The target was ribosome hibernation promoting factor from Gammaproteobacteria.

Its sequence: MQISVSGHHVQVTEAIEQYIHKKLGRLEKHFQPILSSQVVLTVDRNRQKAESTIHISGVEVFAEAESDNLYASIDKMSKKLDRKIIELKRKWVSKRHQGRQHNSE

The starting minibinder: MDIEELKELLKNKELYLKDGNKVIVGLPYDDFDDTLTFFAQLFDIESNFMFDAAFVEFDKKDSTVEEIKKKAVEEAAKVNKEAAEKLKKLLQ

Folding the sequences together gives this model.
């Protein structure tokens, strides 16, 4: 997965990029290939926001979160994406017959 | 103190600096892989611009409170020396 990170009022440091890579890398445990992710970080007076658009096989999945610190916002955003990908995986598996075996028909 | 008390002590703790900046620290827990992450974020208070950040991860099962305290101070020092000194005093 290719991840690009940009910031509004925040320096995108190596530490921030590493944290994002860790949290979004987990999404590939549920579904692959994930082609890319675009992450936008925004720091405002009273809130810190993380938003991401991920691209999977011609589908875009979006999530965002905000809180009073950026690491918590990244964590919450990634968990929202995880739930959405799990739902997408269920639809995809149902159409494709996962793992060569037909389950409980 | 135990790990849960340390997490609460560091929950979005703001360390105000003489130069008009602040450092926010935290120790969030991730139940996905049973890790604790210490982070430090350096902000300019007036502009609310984040200049720098650092983090270090711990396996909760293999880490002691004293190890976490020591590495948290070291990690904060990568961001700001005054913040690390304030954090060290807070953790004593």
């Amino acid at each position: 997965m290719q991840i690009s990170v940009s910031g509004h009022h925040v320096q995108v440091t190596e530490a921030i990029e590493q944290y994002i890579h860790k949290k979004l890398g987990r999404l590939e445990k549920h579904f692959q290939p994930i082609l890319s992710s675009q992450v936008v970080l925004t720091v405002d007076r009273n809130r810190q926001k993380a938003e991401s658009t991920i691209h999977i096989s011609g589908v875009e999945v979006f999530a965002e979160a905000e809180s009073d610190n950026l690491y918590a916002s990244i964590d919450k955003m990634s968990k929202k994406l995880d739930r959405k990908i799990i739902e997408l995986k269920r639809k995809w598996v149902s159409k494709r017959h996962q793992g060569r075996q037909h389950n409980s028909e | 103190m135990d790990i849960e008390e340390l997490k609460e002590l560091l929950k979005n703790k703001e360390l105000y600096l003489k130069d008009g900046n602040k450092v926010i620290v935290g120790l969030p827990y991730d139940d996905f892989d049973d890790t604790l992450t210490f982070f430090a974020q350096l902000f300019d208070i007036e502009s609310n611009f984040m200049f720098d950040a650092a983090f270090v991860e711990f396996d909760k099962k293999d880490s002691t409170v004293e190890e976490i305290k020591k590495k948290a101070v070291e990690e904060a020092a990568k961001v700001n020396k005054e913040a690390a000194e304030k954090l060290k005093k807070l953790l004593q």

All structures and outcomes here were predicted by computation, and none was checked by experiment.

The first variant made two replacements in the binder's third strand, T35D and F39I, and left its predicted hold on the target looser than at the start. Neither design could be placed reliably on the target, so contacts offered no explanation. The starting design remained the running best.

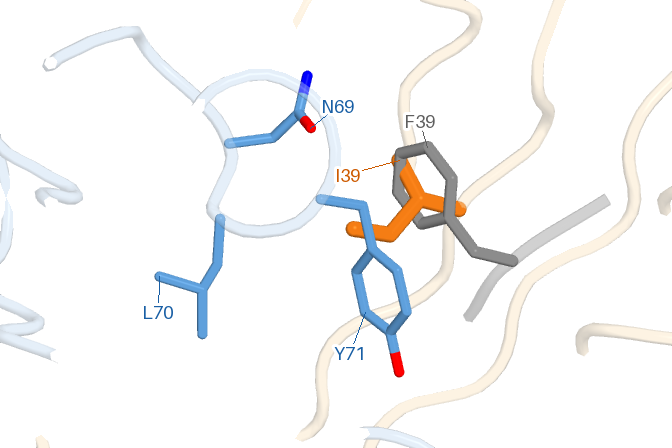
F39I is shown with the old side chain gray, the new one orange, and target residues N69, L70 and Y71 blue. The close-ups each come from a single predicted structure, whose polar contacts are dashed; the text follows the consensus of the predictions, so the two can differ.

Predicted affinity after Q41F, on the same strand, stood far above that of the running best. The binder now had a well-defined pose, with the new ring against the target's L70 and Y71. Covering these hydrophobic side chains probably helped it settle, and the replacement was carried forward.

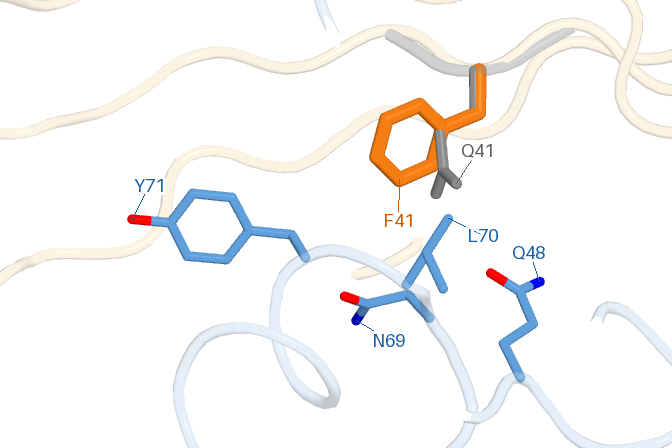
Q41F is shown beside target Q48, N69, L70 and Y71.

Modelled binding under N48H, in the fourth strand, was improved. The asparagine had hydrogen-bonded to the backbone of target D44 and leaned on R45. Histidine both leaned on R45 and hydrogen-bonded to it, suggesting a better fit against this target loop. This variant became the running best.

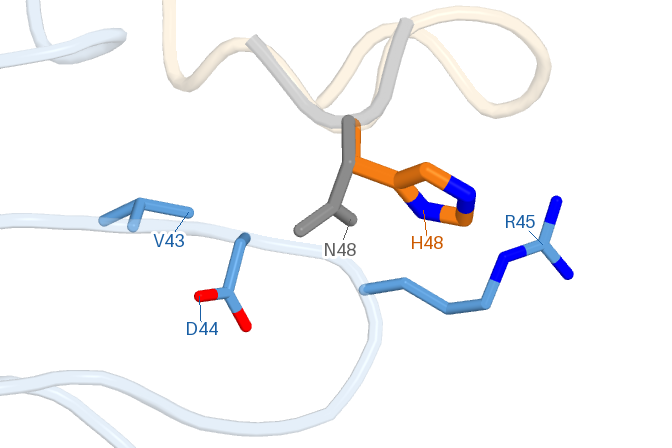
N48H is shown with target V43, D44 and R45.

D30K in the second strand, with A53L in the fourth, left the computed hold far looser. The aspartate had formed salt bridges with target K23, R26 and K79, and the alanine had rested against target I16. Neither new residue kept a stable contact, and the pose changed. Charge repulsion, crowding or both could have been responsible.

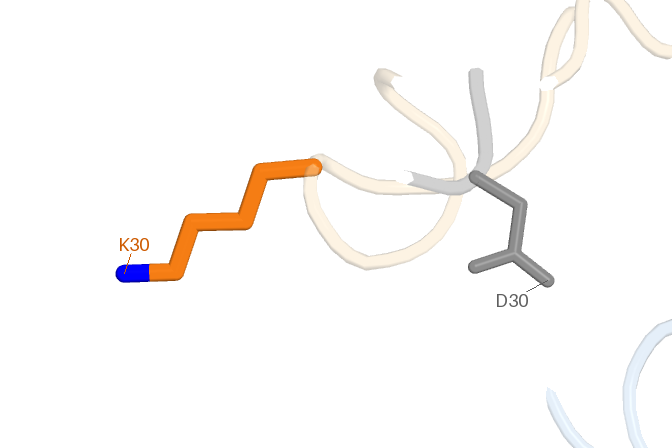
D30K is shown with the old binder overlaid on the variant's pose and no target residue near enough to draw.

Expected affinity after D33L in a loop and F43I in the third strand fell far below that of the running best. Leucine gave up a salt bridge to target R26. Isoleucine only grazed target Q48, whereas the ring had covered both V43 and Q48. Either loss may have mattered.

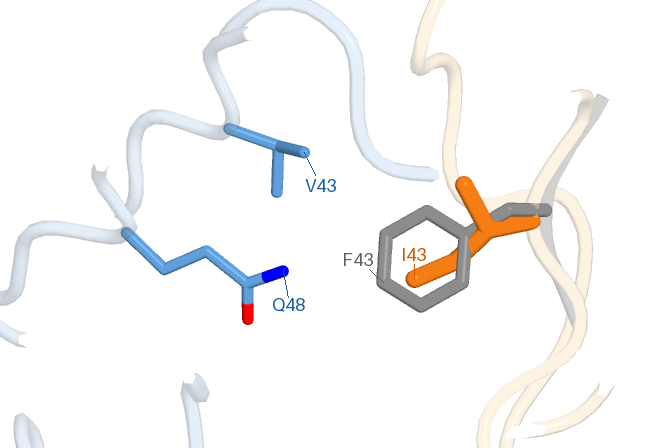
F43I is shown beside target V43 and Q48.

Binding under F55V, in the fourth strand, was predicted to be impaired. Phenylalanine had spanned A15, I16, Y19 and Y71 on the target's helices, while valine reached only A15. The binder's F41 and M50 picked up contact with target I16, apparently too little to make up for the ring.

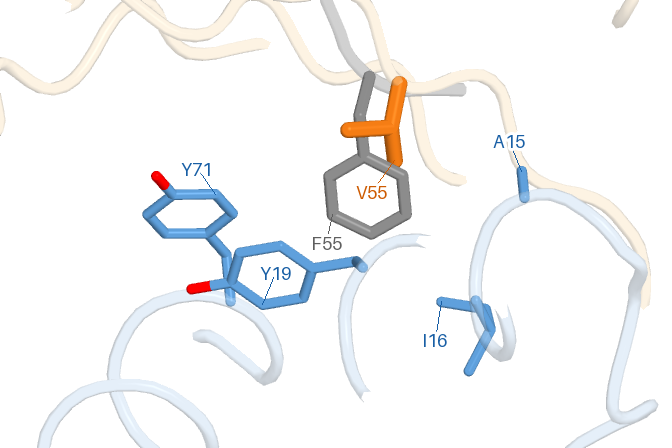
F55V is shown with target A15, I16, Y19 and Y71.

F55Y left the modelled hold much looser than that of the running best. With just one added hydroxyl, the binder no longer had a reliable pose. There were thus no new contacts to inspect, but perhaps the snug site around the phenylalanine could not accommodate a polar group.

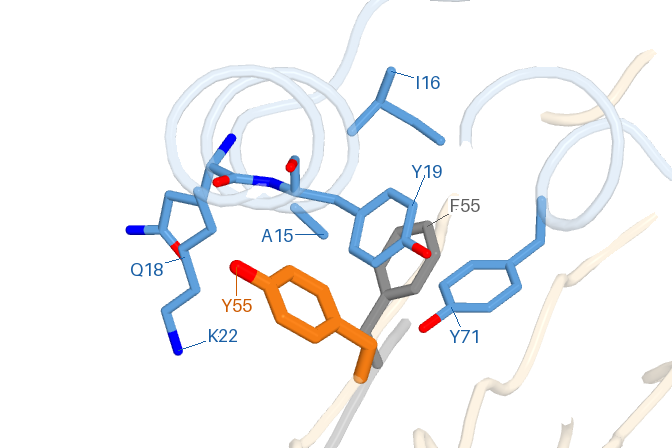
F55Y is shown among target A15, I16, Q18, Y19, K22 and Y71.

Computed affinity after P28N, in the second strand, stood below that of the running best. Proline and asparagine both lay against target Y71, so the contacts did not account for the decline.

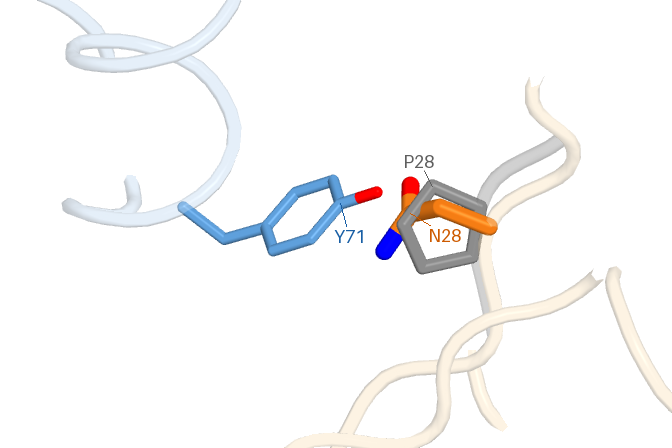
P28N is shown next to target Y71.

Predicted binding under D30G was severely impaired. Glycine lost the salt bridges to target K23, R26 and K79 and merely brushed Y71 and D75. The binder's D31 gained backbone hydrogen bonds to target D75 and K79, but also approached the negative charge of D75. This single replacement suggested that the basic patch needed an acidic partner at binder position 30.

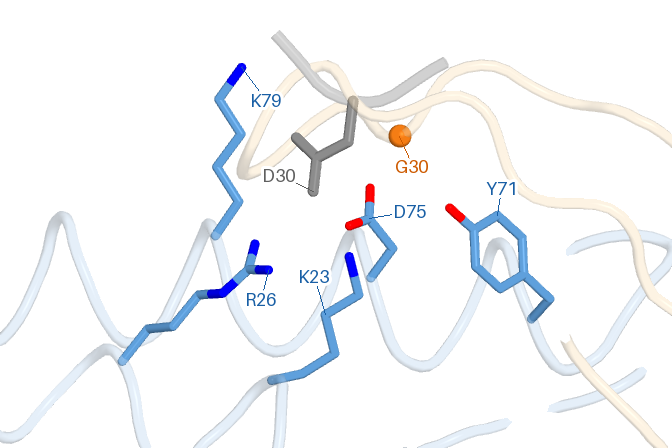
D30G is shown with target K23, R26, Y71, D75 and K79.

E46K, in a binder loop, left the expected hold about as it was. Neither side chain engaged the target steadily, which probably explained why reversing the charge mattered so little. The glutamate was retained.

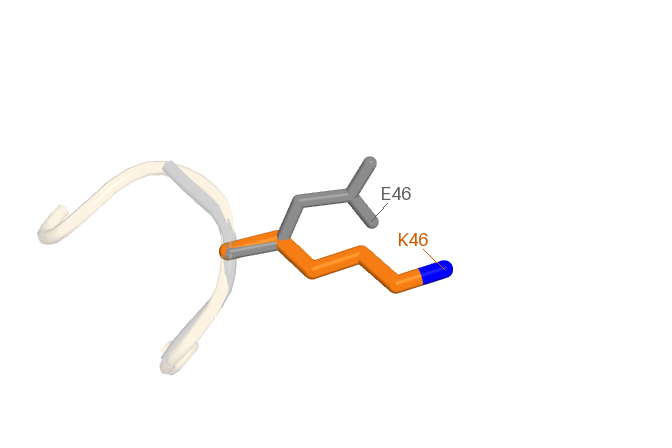
E46K is shown with no target residue close enough to draw.

Predicted affinity after P28N combined with F41Q rose above that of the running best. The binder's N28 now hydrogen-bonded to target N69, where proline had rested on Y71. The restored glutamine kept the phenylalanine's contact with target Y71 and formed hydrogen bonds to Q48 and the backbone of L70. Elsewhere, binder D31 gained a salt bridge to target K79, binder T37 moved from target Y71 to Y19, binder M50 took over target I16 from F55, and binder N12 let go of target N69.

P28N alone had hurt, and glutamine had fared far worse than phenylalanine in the starting background. The two positions therefore seemed to depend on their surroundings, perhaps through a shift that let both amides find partners. Both replacements were carried forward.

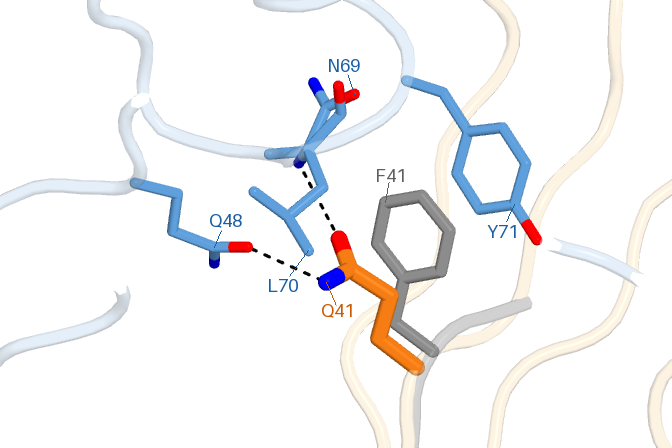
F41Q is shown beside target Q48, N69, L70 and Y71.

Modelled binding under D52N, in the fourth strand, was essentially preserved. Both residues only skimmed target T13, so the charge appeared to contribute little. The running best was unchanged.

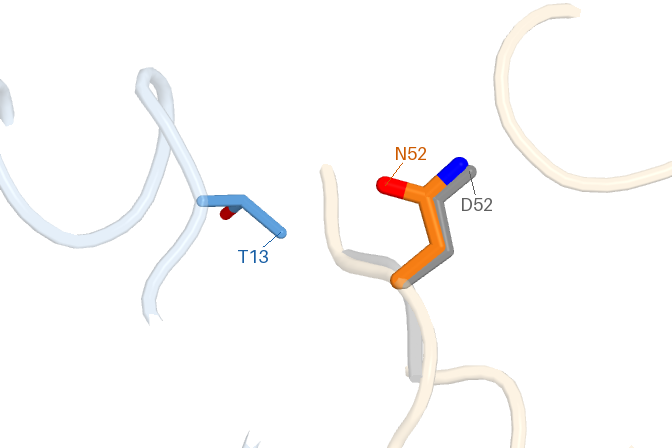
D52N is shown near target T13.

F39W and F55M together left the predicted hold far looser. Tryptophan kept the old ring's contacts with target N69 and Y71, while methionine kept target Y19 and Y71 but lost A15 and Q18. Binder F43 also lost target Q48, and the backbone of binder A54 lost its hydrogen bond to target Y71. Thinner coverage of the helix or the bulkier tryptophan could each have been at fault.

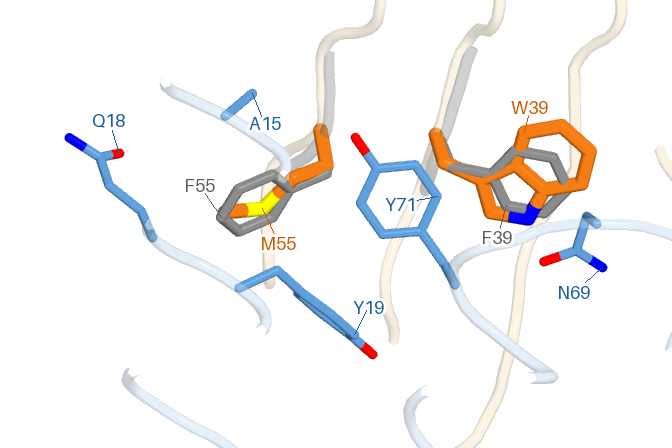
F55M and F39W are shown with target A15, Q18, Y19, N69 and Y71.

Computed affinity after F51L, in the fourth strand, stood roughly level with that of the running best. The ring had only grazed target Q11 and T13, and leucine grazed Q11. Binder F49 lost target V10 and Q11, while binder N12 regained its hydrogen bond to target N69. The position seemed peripheral, and the replacement was not kept.

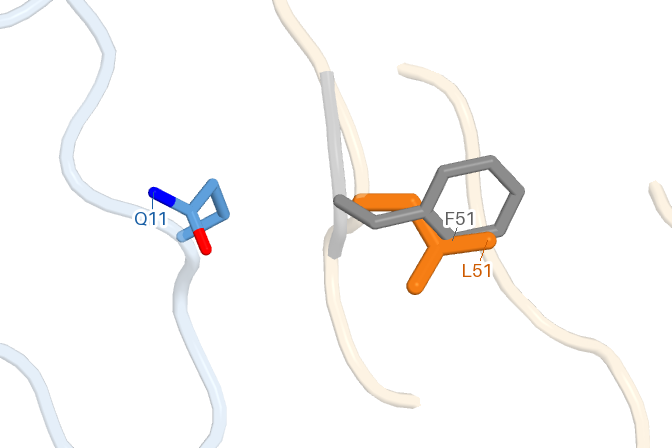
F51L is shown near target Q11.

Binding under F32L, in a loop, was predicted to be about preserved. Phenylalanine had lain against target R26, and leucine met both R26 and K79. Either hydrophobic residue could presumably rest along the carbon stems of these basic side chains. Phenylalanine stayed.

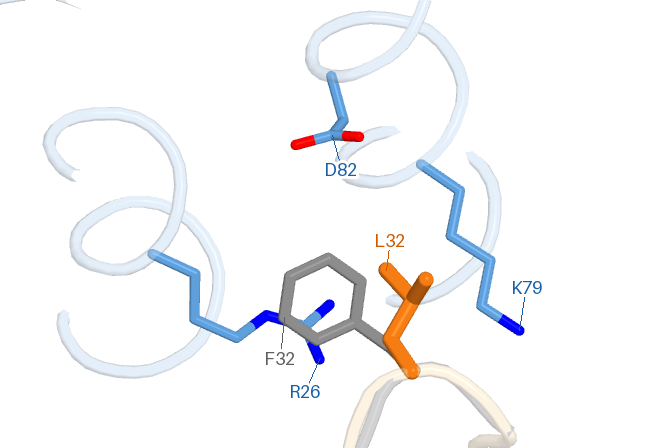
F32L is shown with target R26, K79 and D82.

T37F in the third strand, with H48L, left the computed hold much looser. The new ring added target Y71 to the threonine's contact with Y19, and leucine kept target R45 but lost D44. Despite gains around the basic patch, binder Q41 lost its hydrogen bond to target L70, and binder F55 lost target Q18. The ring may have crowded its neighbours, though neither replacement was tried alone.

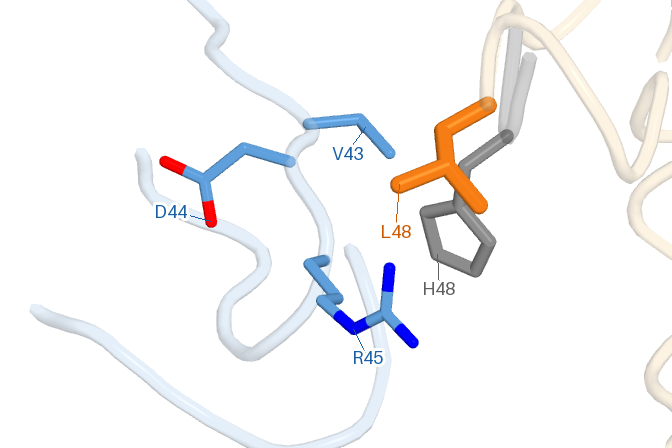
H48L is shown beside target V43, D44 and R45.

Expected affinity after F55I stood far below that of the running best. Isoleucine held on to target Y19 and Y71 but missed A15 and Q18. The hydrogen bonds from binder N28 to target N69 and from binder A54 to target Y71 also disappeared. A branched aliphatic side chain again seemed a poor substitute for the flat ring.

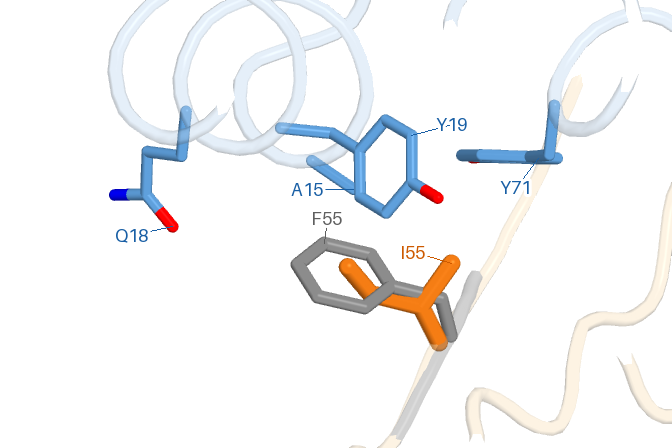
F55I is shown with target A15, Q18, Y19 and Y71.

Modelled binding under H48V was about preserved. Histidine had been resting on target D44 and R45, whereas valine only brushed H9, V43 and R45. Neighbours may have compensated, since target R45 gained a salt bridge from binder E46 and a backbone hydrogen bond with binder S47. Histidine was retained.

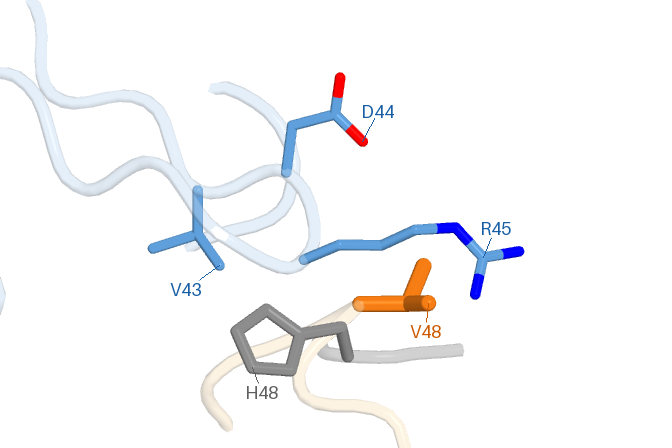
H48V is shown with target V43, D44 and R45.

The overall best was the variant that combined P28N with F41Q. Because position 41 had returned to glutamine, it differed from the start only by P28N and N48H, yet it had a confidently modelled interface and far better predicted binding.

Its sequence: MDIEELKELLKNKELYLKDGNKVIVGLNYDDFDDTLTFFAQLFDIESHFMFDAAFVEFDKKDSTVEEIKKKAVEEAAKVNKEAAEKLKKLLQ

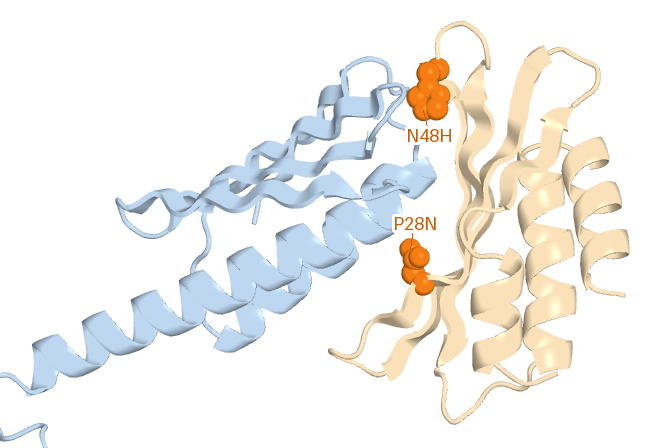
The whole final complex is shown with the target pale blue, the binder pale orange, and side chains that differ from the start as orange spheres.

So what did this target want? The predictions favored aspartate at binder position 30, facing target K23, R26 and K79, with the binder's D31 and D33 adding salt bridges. They also favored phenylalanine at position 55, against target A15, Q18, Y19 and Y71. Around target Y71, they preferred the binder's amides N28 and Q41 as a pair, alongside its F39 and the small T37 and A53. Binder F43 covered target V43 and Q48, binder M50 paired its backbone with target H9 and Q11, and histidine or valine served at binder position 48.

The predictions argued against removing the charge at binder position 30, or putting valine, isoleucine or tyrosine at 55. Added bulk at 37, 39 or 53 and loss of the binder's D33 or F43 also looked risky, although each was tried only in a pair. Binder positions 32, 46, 51 and 52 tolerated the replacements tried, with no clear predicted gain.